# A minibinder against a Streptomyces glyoxalase-like protein

The starting design was a 63-residue minibinder modelled against a glyoxalase-like domain-containing protein from Streptomyces. Structures and binding outcomes alike were predicted by computer, not measured.

Target sequence: MVIESPDPVALGAFWSAVLESSIDSGTDGVVIRFGQHREQLLYIIEGSGRHSRGHEPFMCVTAADATLDEEVDRLVKLGAVVIKRKWNVNRELNVGFALMADTEGNCFQVLSSNEEVQAAERMLESESW

Starting binder: RREIYFVDGKLFYEVLEKIMKDDSESALELIEDLLKNHPLNEDEKEVLRKMRIIFKFWIKSKR

Predicted starting complex, target first:
């Protein structure tokens, strides 16, 4: 996966921290190795960083070993900005997502952990809730 | 474990519009239509399936 940035080192530091993954130098930027067994690559290459909506991949990440609220707080401390939050705060199961901007204003989504989404699915399938 | 997905921004633009307007019913309807009627890669399918669950959960939990 490739994204363009006017400052690949700075954007790379942000995404490396978000993904809790390693970062290396690339030809015209940086590369982040992530995913199980570090099989996936995110290339951040020098470019304008300005792109039309709907022309670049949209990134979606899940919370891991954290509630959505905890993950959003972590990302804000890393420099992300909350655009919109949507989850049920008045239920035992807080499942939802947030729309956020990275340090260059690129929109991305944070989803509840797979465990929380699966729990919500089980509740939807139950007759008693 | 953290999962990362890359989805087509053009595909998500219409869903994002519904989200920004807090129109959960329209967002869910669009998600169902995309899942049923549109060619999607595996990342797009996984994201939309999770969002379908989230929106169904939200709509039902309101009443």
């Amino acid at each position: 996966m490739v994204i363009e940035s006017p400052d690949p080192v700075a954007l790379g530091a942000f995404w490396s921290a978000v993904l809790e993954s390693s970062i290396d130098s690339g030809t015209d930027g940086v590369v982040i190795r992530f995913g199980q067994h570090r099989e996936q690559l995110l290339y951040i290459i020098e470019g304008s960083g300005r792109h039309s909506r709907g022309h670049e991949p949209f990134m979606c990440v899940t919370a891991a070993d954290a509630t959505l609220d905890e993950e959003v707080d972590r990302l804000v401390k890393l420099g992300a900005v909350v655009i919109k939050r949507k989850w049920n705060v008045n239920r035992e199961l807080n499942v939802g997502f947030a729309l956020m901007a990275d340090t260059e204003g690129n929109c991305f989504q944070v989803l509840s952990s797979n465990e929380e989404v699966q729990a919500a699915e089980r509740m939807l399938e139950s007759e008693s809730w | 474990r953290r999962e990362i997905y890359f989805v087509d921004g053009k595909l998500f633009y219409e869903v994002l519009e519904k989200i920004m307007k807090d129109d959960s019913e329209s967002a869910l309807e669009l998600i169902e239509d995309l899942l049923k009627n549109h060619p999607l890669n595996e990342d797009e399918k996984e994201v939309l399936r999770k969002m379908r669950i989230i929106f169904k959960f939200w709509i039902k939990s309101k009443r």

The binder's N-terminal strand paired with a target strand, its Glu3, Tyr5 and Val7 forming backbone hydrogen bonds with target Thr62, Cys60 and Phe58. Its first helix lay across target Phe58 and Phe97, while its third followed the target helix running from Asn114 to Leu124. Each trial introduced substitutions into the current lead, the best binder up to that point.

## Trial 1: p.Arg2Glu and p.Ile53Asn

Binder Arg2, in the opening loop, formed salt bridges with target Glu20 and Glu71; binder Ile53, in the third helix, touched target Val117, Ala120 and Glu121. Replacing both was predicted to be harmless, and the lead stayed. The glutamate paired with target Arg74 and the asparagine hydrogen-bonded to target Asn114, perhaps offsetting the lost contacts.

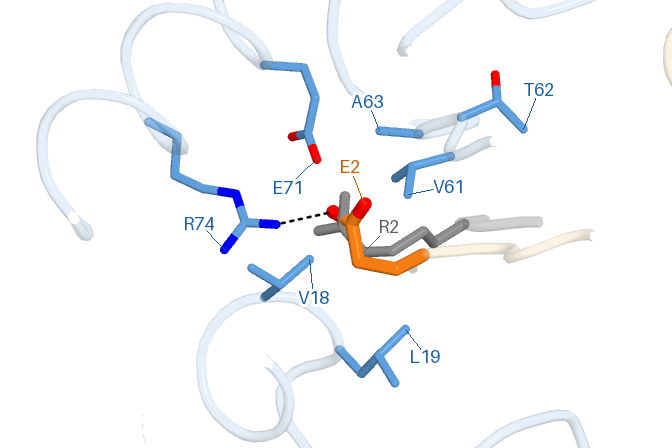
Binder p.Arg2Glu, with the old side chain gray, the new one orange, and target residues including Leu19, Glu71 and Arg74 blue. Dashes in these pictures mark polar contacts in a single prediction; only those that persist from model to model count as bonds in the text.

## Trial 2: p.Asp8Gln and p.Val47Tyr

The binder's loop residue Asp8 grazed target Gly54, and its third-helix Val47 rested on target Cys60. The substitutions were predicted to be harmful and were dropped. The glutamine stayed peripheral, while the tyrosine added contacts with target Leu111 and Gln109, hydrogen-bonding to the latter. These gains did not explain the setback, though the ring may have been too bulky.

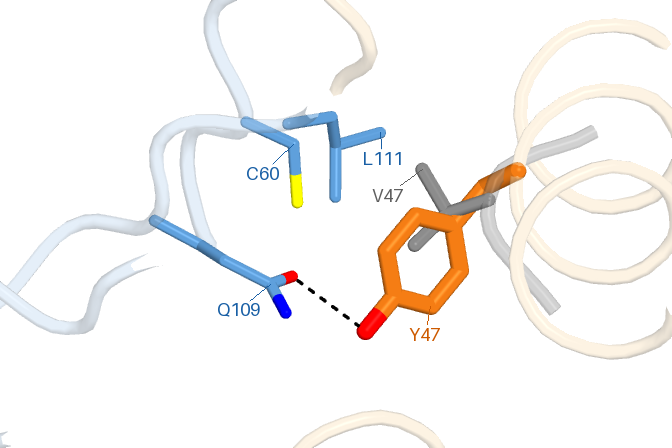
Binder p.Val47Tyr beside target Cys60, Gln109 and Leu111.

## Trial 3: p.Tyr5Phe and p.Phe12Ile

Binder Tyr5 paired through its backbone with target Cys60, and binder Phe12, in the first helix, met target Phe58. The change was predicted to be harmless but was not adopted. Both interactions survived, suggesting that neither the hydroxyl at position 5 nor the ring at position 12 was essential.

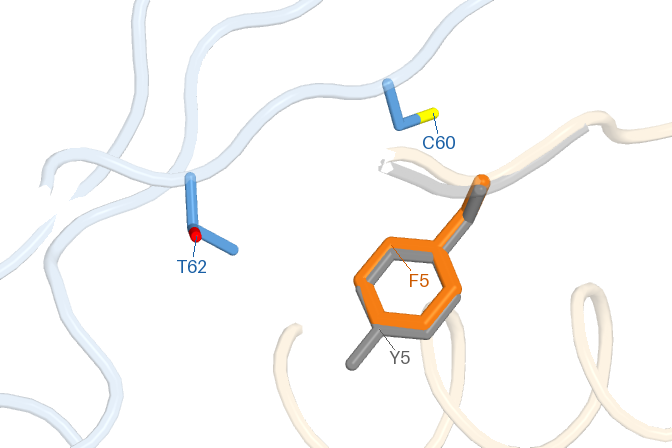
Binder p.Tyr5Phe beside target Cys60 and Thr62.

## Trial 4: p.Asp8Glu and p.Ile53Ala

Binder Asp8 lay at the rim near target Gly54, whereas binder Ile53 covered target Val117, Ala120 and Glu121. Predicted to be harmless, this pair left the lead in place. The glutamate only brushed target Glu56, and the alanine retained just target Glu121, so packing at position 53 probably contributed little.

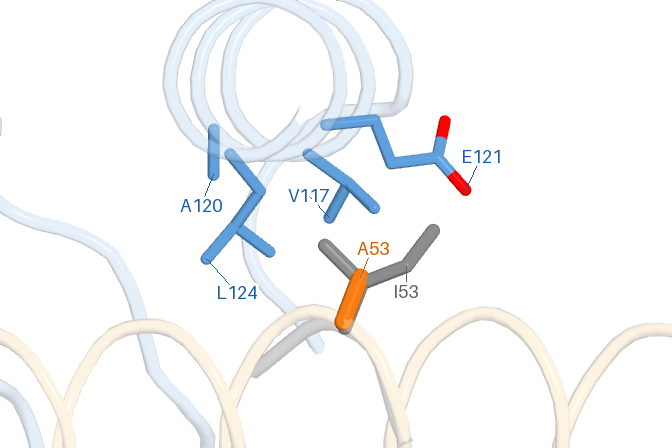
Binder p.Ile53Ala facing target Val117, Ala120 and Glu121.

## Trial 5: p.Met51Leu and p.Lys60Arg

In the binder's third helix, Met51 contacted target Phe97 and Gln109, and Lys60 lay against target Leu124 and Trp129. The prediction was a harmless change, and the lead stood. Leucine touched target Phe97 and Leu111; arginine kept target Trp129 and hydrogen-bonded to the backbone of target Leu124. Each plausibly preserved the chemistry its site needed.

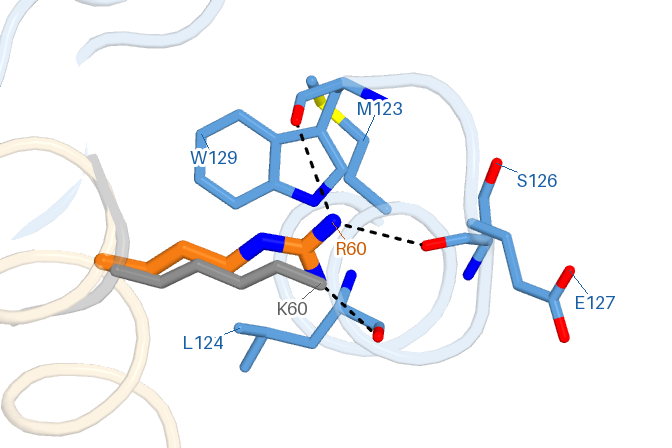
Binder p.Lys60Arg near target Leu124 and Trp129.

## Trial 6: p.Phe55Tyr and p.Phe57Tyr

On the same helix, binder Phe55 touched target Phe97, and binder Phe57 occupied a hydrophobic pocket of target Leu93, Val95, Ala120, Met123, Leu124 and Trp129. The added hydroxyls were predicted to be harmless and were not retained. Binder Tyr55 kept its partner, while Tyr57 held most of the pocket and hydrogen-bonded to the backbone of target Leu93. Keeping the rings apparently sufficed.

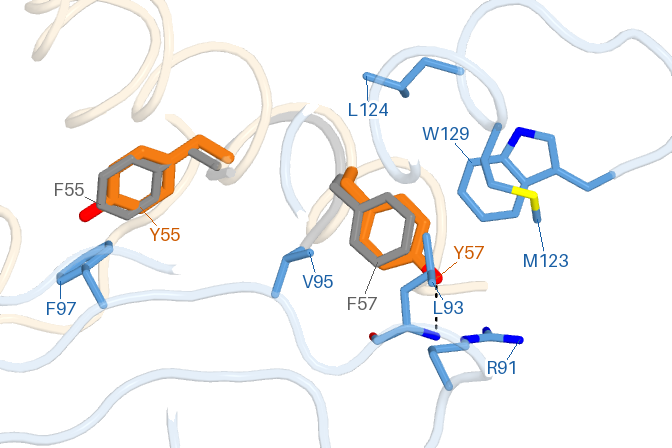
Binder p.Phe55Tyr and p.Phe57Tyr among target Leu93, Val95, Phe97 and Trp129.

## Trial 7: p.Tyr5Val and p.Phe57Leu

Binder Tyr5 sat in the paired strand opposite target Cys60, and binder Phe57 filled the hydrophobic pocket. Their replacement was predicted to be very harmful and was rejected. Valine preserved the backbone pairing, but leucine lost target Leu93, Val95 and Met123. An underfilled pocket was a likely cause, although removing the ring at position 5 may also have mattered.

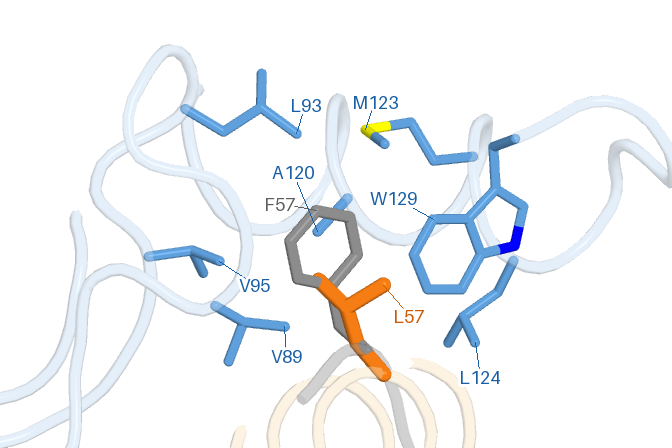
Binder p.Phe57Leu among target Leu93, Val95, Ala120, Met123 and Trp129.

## Trial 8: p.Phe12Ile and p.Lys50Glu

Binder Phe12 touched target Phe58; binder Lys50, in the third helix, hydrogen-bonded to target Asn114 and leaned on target Val117. This pair was predicted to be harmful and was discarded. Isoleucine kept its contact, but binder Glu50 and Glu3 both lacked a hydrogen bond to target Asn114. Since p.Phe12Ile had been tolerated in trial 3, the charge reversal was the likelier cause.

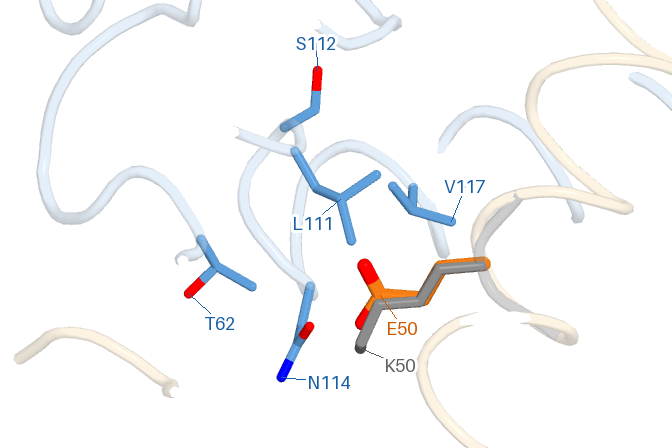
Binder p.Lys50Glu near target Asn114 and Val117.

## Trial 9: p.Ile53Leu and p.Trp58Glu

Binder Ile53 faced the target helix around Ala120. Farther along, binder Trp58 lay on target Lys86, Trp87 and Asn88 and hydrogen-bonded to the backbone of target Val95. The exchange was predicted to be harmless, leaving the lead unchanged. Leucine stayed on the helix, and glutamate formed a salt bridge with target Lys86 that may have compensated for the missing ring.

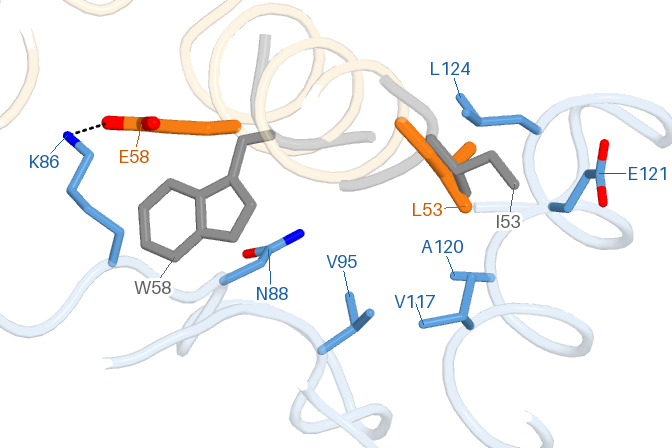
Binder p.Ile53Leu and p.Trp58Glu with target Lys86, Asn88, Val117 and Glu121.

## Trial 10: p.Phe12Met and p.Trp58Asp

Binder Phe12 met target Phe58, and binder Trp58 covered target Lys86 to Asn88. Together the substitutions were predicted to be helpful, and this design became the current lead. Methionine kept target Phe58, which binder Tyr13 now also touched, and aspartate took over the salt bridge to target Lys86 from binder Asp22. Either substitution could have helped; a similar bridge had brought no net gain in trial 9.

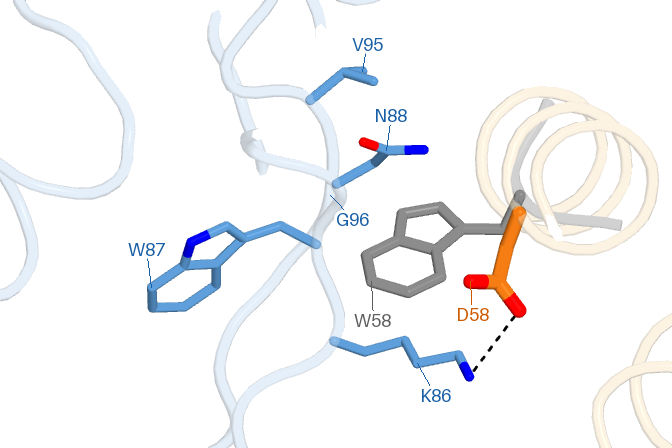
Binder p.Trp58Asp beside target Lys86, Trp87 and Asn88.

## Trial 11: p.Lys10Gln and p.Met51Trp

In the new lead, first-helix Lys10 skimmed target Gly54, and Met51 contacted target Phe97 and Gln109. The prediction was harmful, so neither substitution was kept. Glutamine remained marginal, while tryptophan held both partners and added a hydrogen bond to target Gln109. The contacts offered no clear explanation, though crowding was possible.

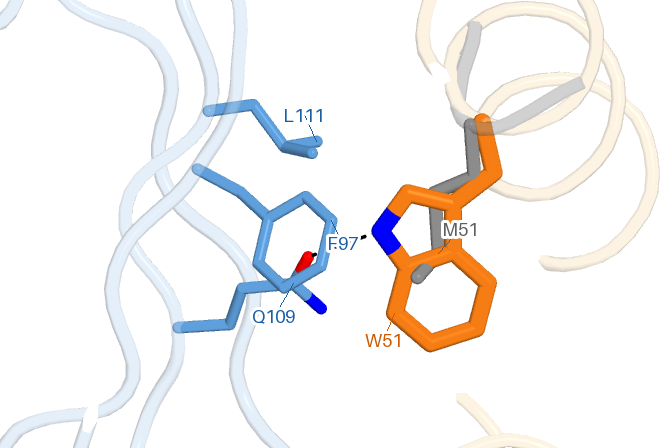
Binder p.Met51Trp against target Phe97, Gln109 and Leu111.

## Trial 12: p.Arg2Leu and p.Phe57Val

Binder Arg2 bridged target Glu20 and Glu71, while binder Phe57 sat in its pocket. Predicted to be harmful, the pair was set aside. Leucine traded the salt bridges for packing around target Val18, and valine fell short of target Leu93, Ala120 and Met123. The tolerance at position 2 in trial 1 pointed toward the pocket as the main problem.

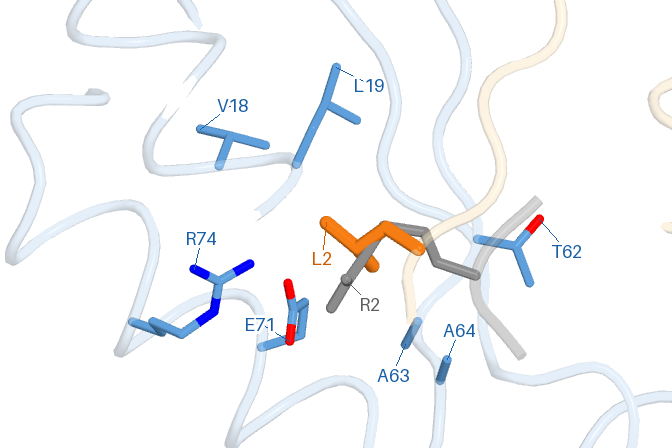
Binder p.Arg2Leu near target Val18, Ala63 and Glu71.

## Trial 13: p.Glu3His and p.Ile54Leu

The binder's strand residue Glu3 hydrogen-bonded to target Thr62 and Asn114, and its third-helix Ile54 rested on target Gly96 and Phe97. These substitutions were predicted to be harmful, and the lead held. Histidine exchanged target Asn114 for Gln40, while leucine gave up target Phe97 and touched target Val95 and Val117. Either loss could have been responsible.

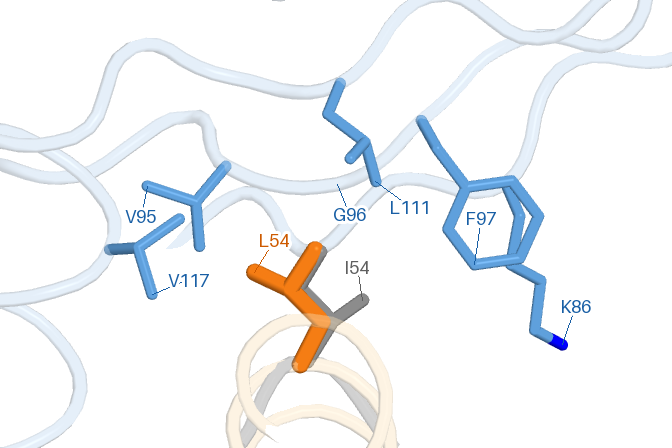
Binder p.Ile54Leu among target Val95, Gly96, Phe97 and Val117.

## Trial 14: p.Tyr13Lys and p.Ile53Val

Binder Tyr13, in the first helix, touched target Phe58; binder Ile53 met target Val117, Ala120 and Glu121. The change was predicted to be harmless and was not carried forward. Valine retained those helix contacts, whereas lysine found no lasting partner, suggesting that the tyrosine's contact was dispensable.

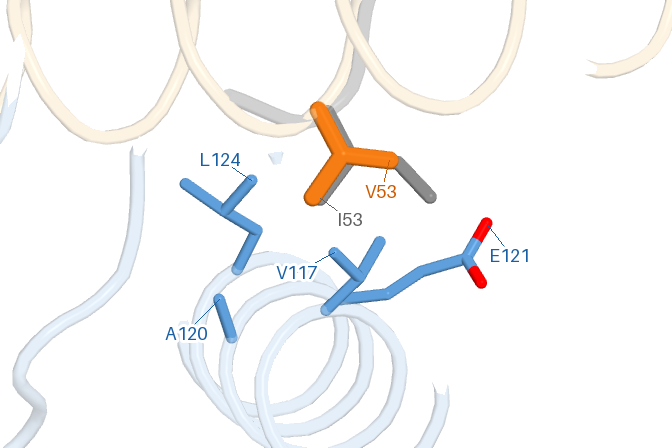
Binder p.Ile53Val facing target Val117, Ala120 and Glu121.

## Trial 15: p.Glu3Leu and p.Lys60Phe

Binder Glu3 linked target Thr62 and Asn114. Binder Lys60 lay on target Leu124 and Trp129 and, in this lead, formed a salt bridge with target Glu127. The hydrophobic replacements were predicted to be harmful and were dropped. Both still touched the target, but the Asn114 hydrogen bond and the salt bridge vanished, and packing apparently could not replace them.

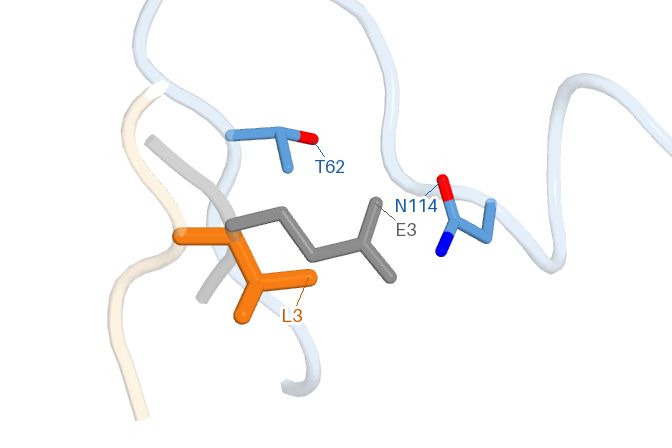
Binder p.Glu3Leu beside target Thr62 and Asn114.

## Trial 16: p.Arg1Ser and p.Asp22Leu

Binder Arg1 made only glancing contact with target Gln36, Thr62 and Ala64, and binder Asp22, also in a loop, paired with target Lys84. The combination was predicted to be helpful and became the current lead. The serine's backbone hydrogen-bonded to target Glu115, leucine had no stable target contact, and binder Val7 gained packing against target Phe58 and Cys60. The strand may have settled more closely, but neither substitution could be credited alone.

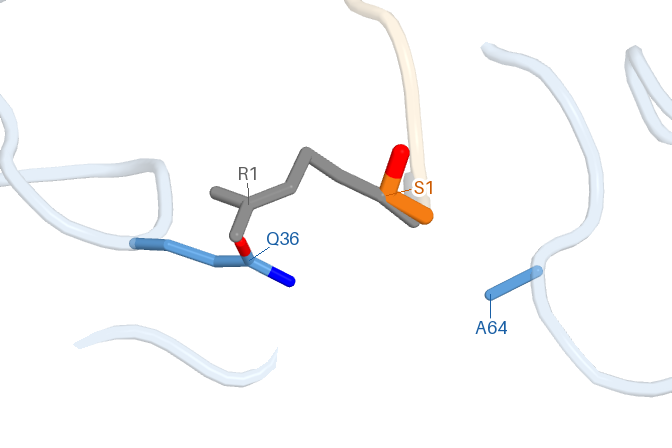
Binder p.Arg1Ser near target Gln36 and Ala64.

## Trial 17: p.Leu16Pro and p.Lys60Arg

Binder Leu16, within the first helix, contacted target Phe58, Phe97 and Gln109; binder Lys60 touched target Leu124. This pair was predicted to be very harmful and was rejected. Arginine gained hydrogen bonds to the target backbone, but proline lost target Phe97 and Gln109, and binder Met12 left target Phe58. Arginine had been tolerated in trial 5, so the likelier cause was helix distortion by proline, which lacks a backbone amide hydrogen.

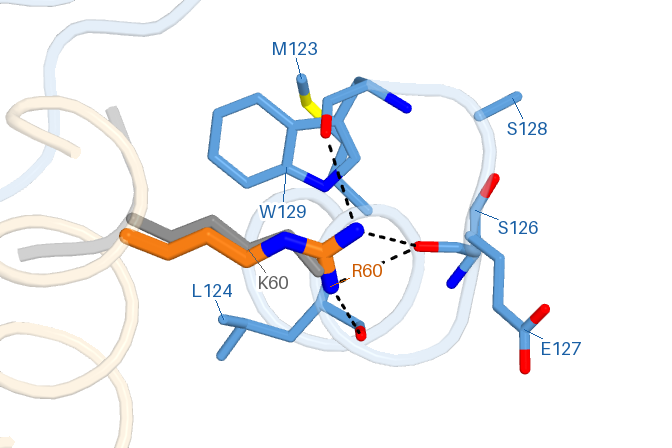
Binder p.Lys60Arg near target Leu124, Ser126 and Trp129.

## The final design and what the target favored

The best design came from trial 16, carrying p.Arg1Ser, p.Phe12Met, p.Asp22Leu and p.Trp58Asp. Its interface was modelled with confidence, and it was predicted to bind better than the start.

Final binder: SREIYFVDGKLMYEVLEKIMKLDSESALELIEDLLKNHPLNEDEKEVLRKMRIIFKFDIKSKR

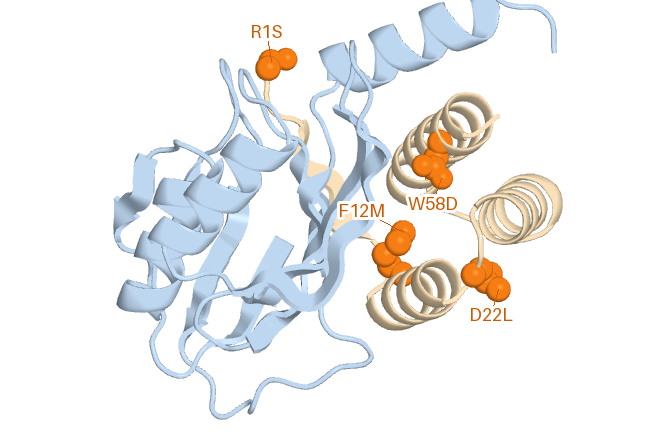
The final complex, with the target pale blue, the binder pale orange, and side chains that differ from the start as orange spheres.

Because substitutions came in pairs, preferences at single positions remained inferences. The predictions favored a binder strand paired along target Phe58 to Thr62, with binder Glu3 and Lys50 supplying hydrogen bonds to target Asn114. They favored an aromatic ring at binder position 57 and medium-sized hydrophobic side chains at 12, 16, 47, 51 and 54, covering the surface around target Phe58, Cys60 and Phe97. Binder position 53 was permissive, and 58 accepted an acidic residue near target Lys86, although in the final model that aspartate touched only target Asn88.

The predictions disfavored designs with a smaller aliphatic residue at binder position 57, bulky rings at 47 or 51, proline within the first helix, or replacements at 3 or 50 that gave up the hydrogen bond to target Asn114.